Researcher: The target is bacterial 6-carboxy-5,6,7,8-tetrahydropterin synthase: MKKRLTKIELFKQAMNFSAGHFTIFSDSERENLHGHSFSVYVMFEAEVTNNGMTFDYGIYKEIILNICQFLDEVFLLPLKNPYLKIEEFDEYIYALFNGGKEKIPFLKRDVKLLPVRNITVEELSHWFLQQLLVNVQENQEHLIQTIEVKIFSGPGQSGSSFWSKK

The starting design is a 76-residue minibinder: MTAEEIGRRMLQMLVQERSYQEIKDALAGGMDPDDLEELVDRFYPSPLANATPAQKERVLRNMVRRVRELRERRRR

Predicted starting complex, target first:
């Protein structure tokens, strides 16, 4: 029995977070510290059931907003970059770059450490997608064929990550 | 450690906002180090400190399922 697929898009004004970051290009080159107002778009490709609906995607609106709030008003640092070392001491986090010649202090409360290689839209969309996936309800998993997370660092500039069933 | 023990300990540490390295260290010896890193990367950091009991239980079930999947993958 074939079911019709549809796309449910969640791209609300409130699905954003303001965060500081810098991109690392090499062992000695990185951006200066700066930030973006990142916007988040999520799409579910899912089966339409006999009742003419997919599932209660309203739950995912709240999950998305909670993830955005978690990333809001912080500086993002990558745990998996080979050129950046993270050191924790008391209430501080230090980001060491350029073989230790550059040391950037942060208060712990001002930082979120992500298990990603760089703070880029490619890596943020992947991480965000992983947080969504761990929150997918078991009774809805069989209906969802694809999930896309797209994160914009500004108008016209974004990166996407996809999950597909099987 | 059983998959359930790994999941419950990891959930507890995420709710307590323990560091990435602290979580890896606490679970070391419970599974293959590469699988453990992959597991922790999937769930860390998770915004669970203010999560409802239902959200925490859902995450726990997903953690346990993932541990079992990683163990099955390694046994092939």

How does it sit?

Modeller: The binder's loop lays Y44, P45 and P47 against target F70, L79, L114 and W127. Binder Y20, E37 and D41 gather around target K80, while helix 4 follows the target from V134 to E141. All structures and outcomes here are computed, not measured.

Researcher: Would S to G at position 46 and T to P at position 52 improve the binder? Both are loop residues: S46 grazes target F70 and Q131, and T52 makes no lasting contact.

Modeller: Probably, yes, and this candidate becomes the current lead. G46 only brushes target Q131, but binder Y44 gains target P115 and binder P47 gains target I67. The loop may settle better, though either change could be responsible.

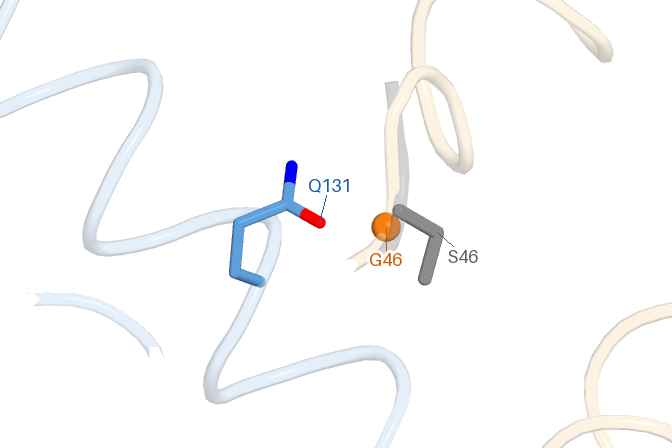
S to G at position 46 near target Q131, with the old side chain gray, the new orange and target residues blue. The close-ups each come from a single predicted structure, whose polar contacts are dashed; a bond that most other predictions lack is treated as absent in the text.

Researcher: What happens with R to T at position 58? In helix 4, the arginine hydrogen-bonds to the backbone of target N135 and rests against Q137.

Modeller: Predicted binding increases, so the change is kept. Threonine lies against target N135 and Q137, and binder R42 gains a backbone hydrogen bond to target Q131. A compact side chain may seat the helix more snugly.

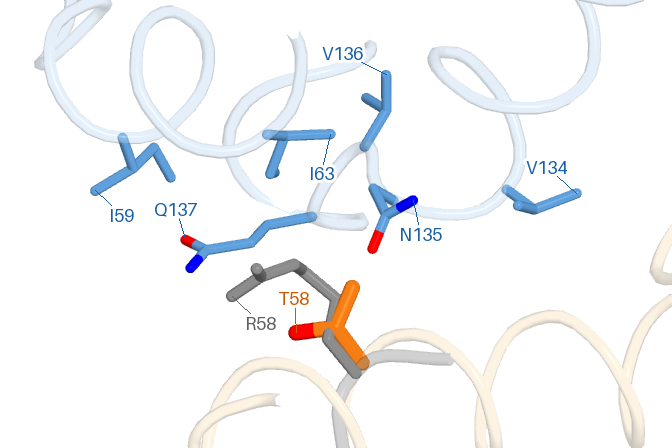
R to T at position 58, with target N135 and Q137.

Researcher: Are R to L at position 42 and N to Q at position 62 bad news? R42, in helix 3, hydrogen-bonds to target Q130 and Q131 and touches V134. N62, in helix 4, bonds to the target backbone at V134 and V136.

Modeller: Neither good nor bad in the prediction, so the current lead stays. L42 hardly reaches the target, while Q62 keeps the bond to target V136, touches V134 and bonds to E141. Gains and losses may cancel.

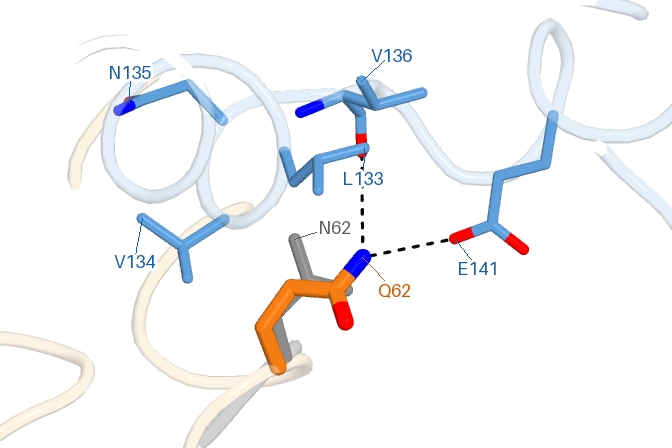
N to Q at position 62, with target V134, V136 and E141.

Researcher: Would A to E at position 26 and T to R at position 58 help? A26, in helix 2, has no stable partner, and T58 meets target N135 and Q137.

Modeller: Probably not; it looks worse. E26 finds no partner either. R58 regains its bond to target N135, but binder R42 and N62 lose theirs to target Q131 and V136, respectively. That fits a preference for threonine, although E26 may contribute.

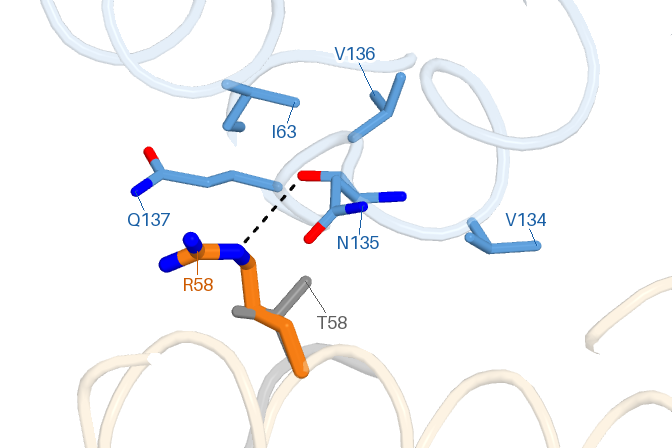
T to R at position 58, with target N135, V136 and Q137.

Researcher: What follows from E to K at position 37 and N to W at position 62? E37, in helix 3, forms a salt bridge with target K80, and N62 holds the target backbone at V134 and V136.

Modeller: Predicted binding falls sharply. The pose shifts, the bridge disappears, and binder Y20 leaves target L79 and K80. W62 trades the backbone bonds for contacts with target V134, Q137 and E138. Charge repulsion and added bulk are both plausible causes.

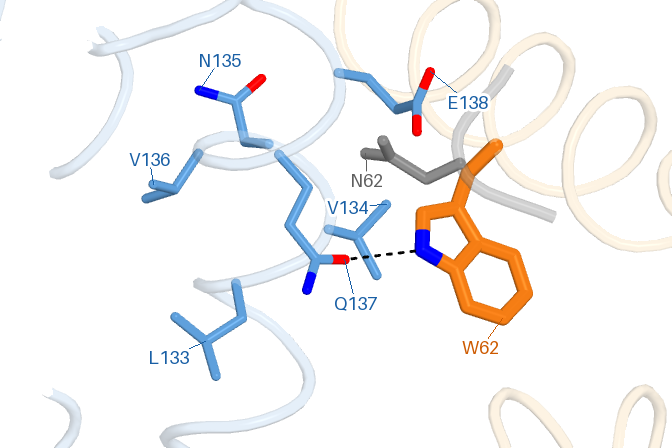
N to W at position 62, with target V134, Q137 and E138.

Researcher: Are P to Q at position 47 and Q to I at position 55 harmful? P47 sits against target I67 and F70, while Q55, in helix 4, touches and hydrogen-bonds to target N135.

Modeller: Yes, they are predicted to be very harmful. The candidate cannot be placed reliably, so its contacts are unknown. Losing either proline's rigid, nonpolar ring or glutamine's amide could matter.

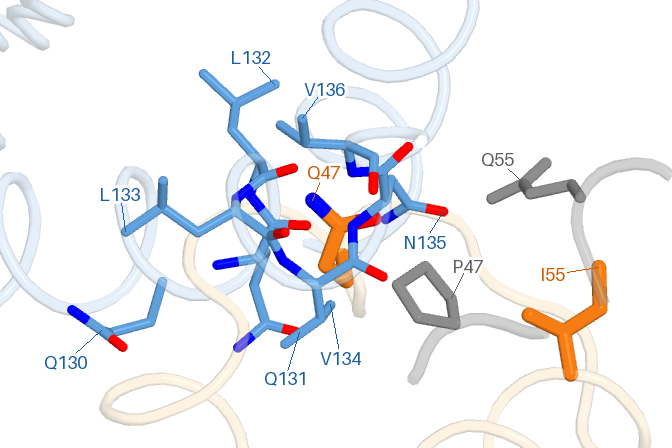
P to Q at position 47 and Q to I at position 55, overlaid on the current lead's pose near target Q130 to V136.

Researcher: Would Q to L at position 55 and V to S at position 59 do better? Q55 bonds to target N135, and V59, a helical turn along, skims target V134 and N135.

Modeller: Probably not; this looks worse. L55 turns to target I59 and I63, and S59 takes up a bond to target N135. Binder T58 loses target Q137, and binder N62 its bond to target V136, suggesting that helix 4 sits less well.

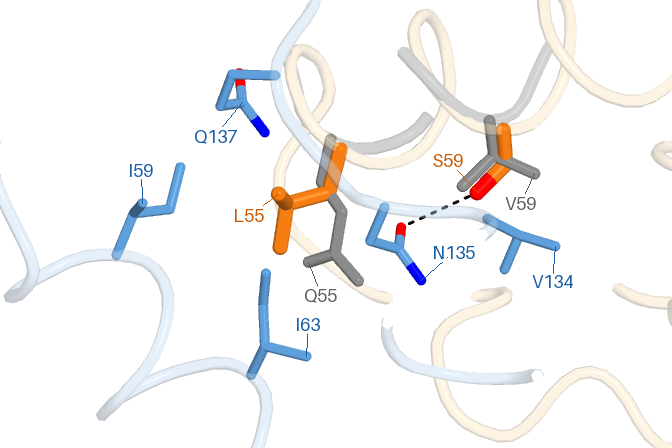
Q to L at position 55 and V to S at position 59, with target I59, I63 and N135.

Researcher: What happens with R to L at position 42 and G to H at position 46? R42 engages target Q130, Q131 and V134, whereas G46 just brushes target Q131.

Modeller: Predicted binding stays put, as does the current lead. L42 leans on target Q130, and H46 hydrogen-bonds to target Q131 and N135 and touches V134. Histidine's bonds may offset those lost with arginine.

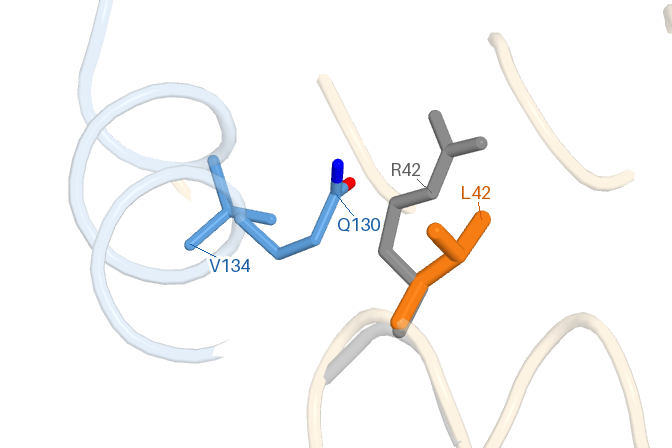
R to L at position 42, with target Q130 and V134.

Researcher: Are D to A at position 41 and F to D at position 43 bad news? In helix 3, D41 forms a salt bridge with target K80 and touches P115, and F43 covers target V134.

Modeller: Yes, very bad news for expected binding. A41 cannot form the bridge, and binder Y20 also loses its bond to target K80. D43 still meets target V134, but puts a charge against a nonpolar side chain. Either could be costly.

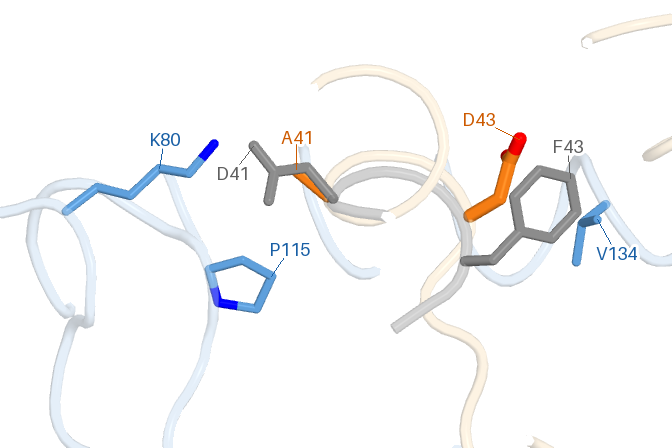
D to A at position 41 and F to D at position 43, with target K80, P115 and V134.

Researcher: Would Y to K at position 20 and T to H at position 58 be an improvement? Y20, in helix 2, touches target L79 and bonds to K80. T58 rests on target N135 and Q137.

Modeller: Probably not; it looks far worse. No trustworthy pose emerges to explain it. Lysine might repel target K80, or histidine might crowd the interface.

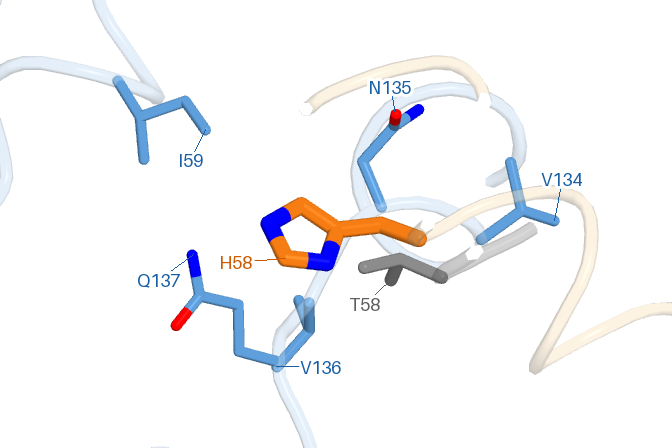
T to H at position 58, with target N135 and Q137.

Researcher: How does binding respond to Q to H at position 55 and N to H at position 62? Q55 bonds to target N135, and N62 to the target backbone at V134 and V136.

Modeller: It is predicted to decrease. H55 touches target I63 instead, and H62 keeps the bond to target V136 but merely rests against V134. The rings seem unable to reproduce the amides' hydrogen bonding.

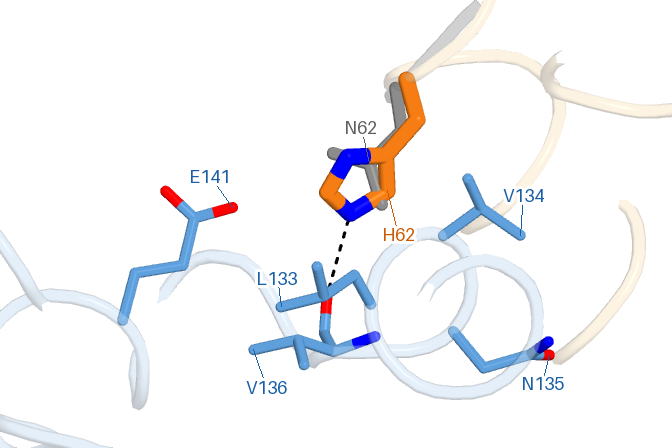
N to H at position 62, with target V134 and V136.

Researcher: Do Y to M at position 44 and R to Y at position 65 hurt? Y44 lies on target P115 and makes a backbone hydrogen bond to W127. R65, in helix 4, forms salt bridges with target E138 and E141.

Modeller: Yes, severely, by the prediction. M44 moves to target I67, F70, W127 and Q131, while binder P45 loses target F70 and L114. Y65 holds nothing consistently. Methionine may displace the proline, and the lost bridges may add to the cost.

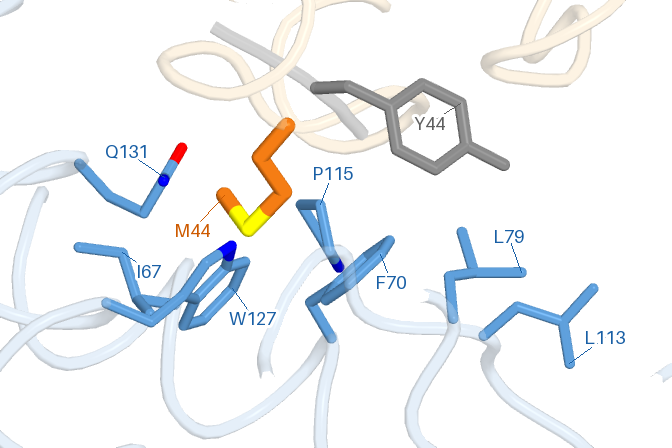
Y to M at position 44, with target I67, F70, P115 and W127.

Researcher: Would D to Y at position 41 help on its own? The aspartate pairs with target K80 and touches P115.

Modeller: Probably not; it looks much worse. Tyrosine keeps target P115 and bonds to H126, but the salt bridge goes, and binder P45 loses target L114. This lone change suggests that a small, acidic side chain matters here.

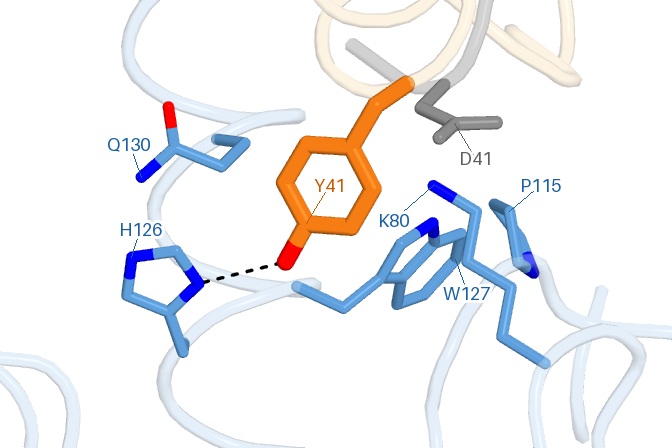
D to Y at position 41, with target K80, P115 and H126.

Researcher: What happens with D to E at position 34 and R to Q at position 42? D34, in helix 3, has no regular contact, and R42 engages target Q130, Q131 and V134.

Modeller: Predicted binding increases, and both changes enter the current lead. E34 stays unengaged. Q42 drops the bond to target Q130 but keeps Q131 and V134, and binder D41 now nestles against target K80. Less positive charge nearby might help, but neither change is isolated.

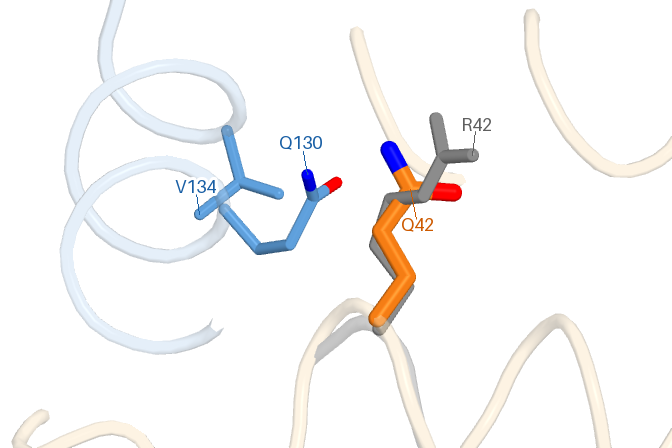
R to Q at position 42, with target Q130 and V134.

Researcher: Are Q to S at position 55 and V to K at position 59 bad news? Q55 bonds to target N135, and V59 grazes target V134 and N135.

Modeller: Yes, modelled binding is far weaker. S55 loses steady contact, K59 only skims the same pair, and binder T58 loses target Q137. Serine is probably too short, and lysine adds a charge with no evident partner.

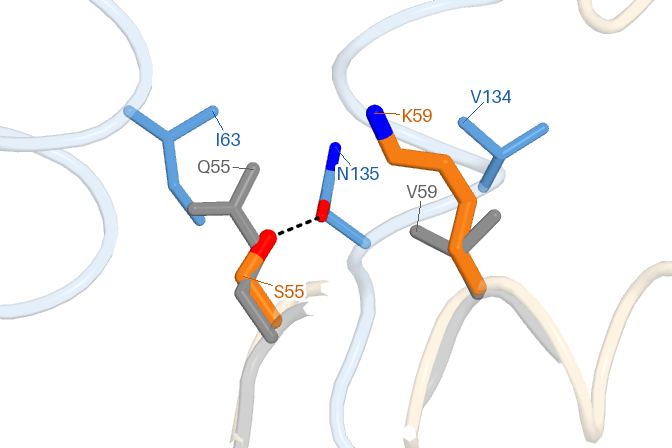
Q to S at position 55 and V to K at position 59, with target I63, V134 and N135.

Researcher: Which candidate is best overall?

Modeller: The one carrying E34, Q42, G46, P52 and T58, which ranks far above the start and has a confidently predicted interface: MTAEEIGRRMLQMLVQERSYQEIKDALAGGMDPEDLEELVDQFYPGPLANAPPAQKETVLRNMVRRVRELRERRRR

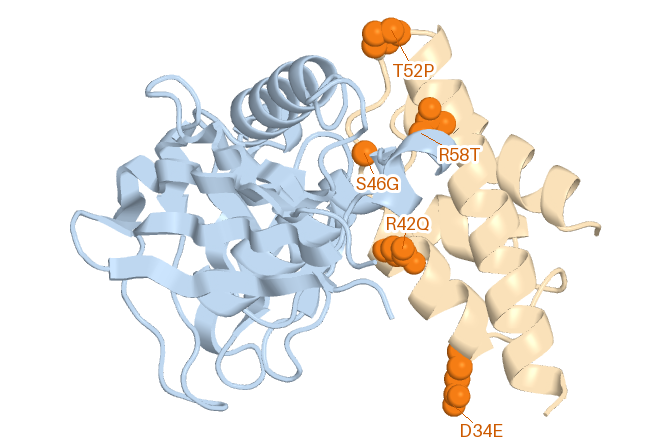
The final complex, with the target pale blue, the binder pale orange and side chains that differ from the start as orange spheres.

Researcher: What does this target want from a binder?

Modeller: The predictions favor acidic side chains at binder positions 37 and 41 facing target K80, with the clearest evidence for D41. They favor aromatic Y20, F43 and Y44 on target L79, V134 and P115, respectively, and prolines at 45 and 47 around target F70. Along helix 4, they favor a compact threonine at 58, amides at 55 and 62 for target N135 and the neighboring backbone, and arginines at 61 and 65 opposite target E138 and E141. Binder positions 42 and 46 appear more tolerant.

Most changes come in pairs, so individual roles remain inferences. Still, the predictions argue against removing the salt bridges to target K80, putting bulky residues at 58 or 62, or trading the hydrogen bond at 55 for nonpolar contact.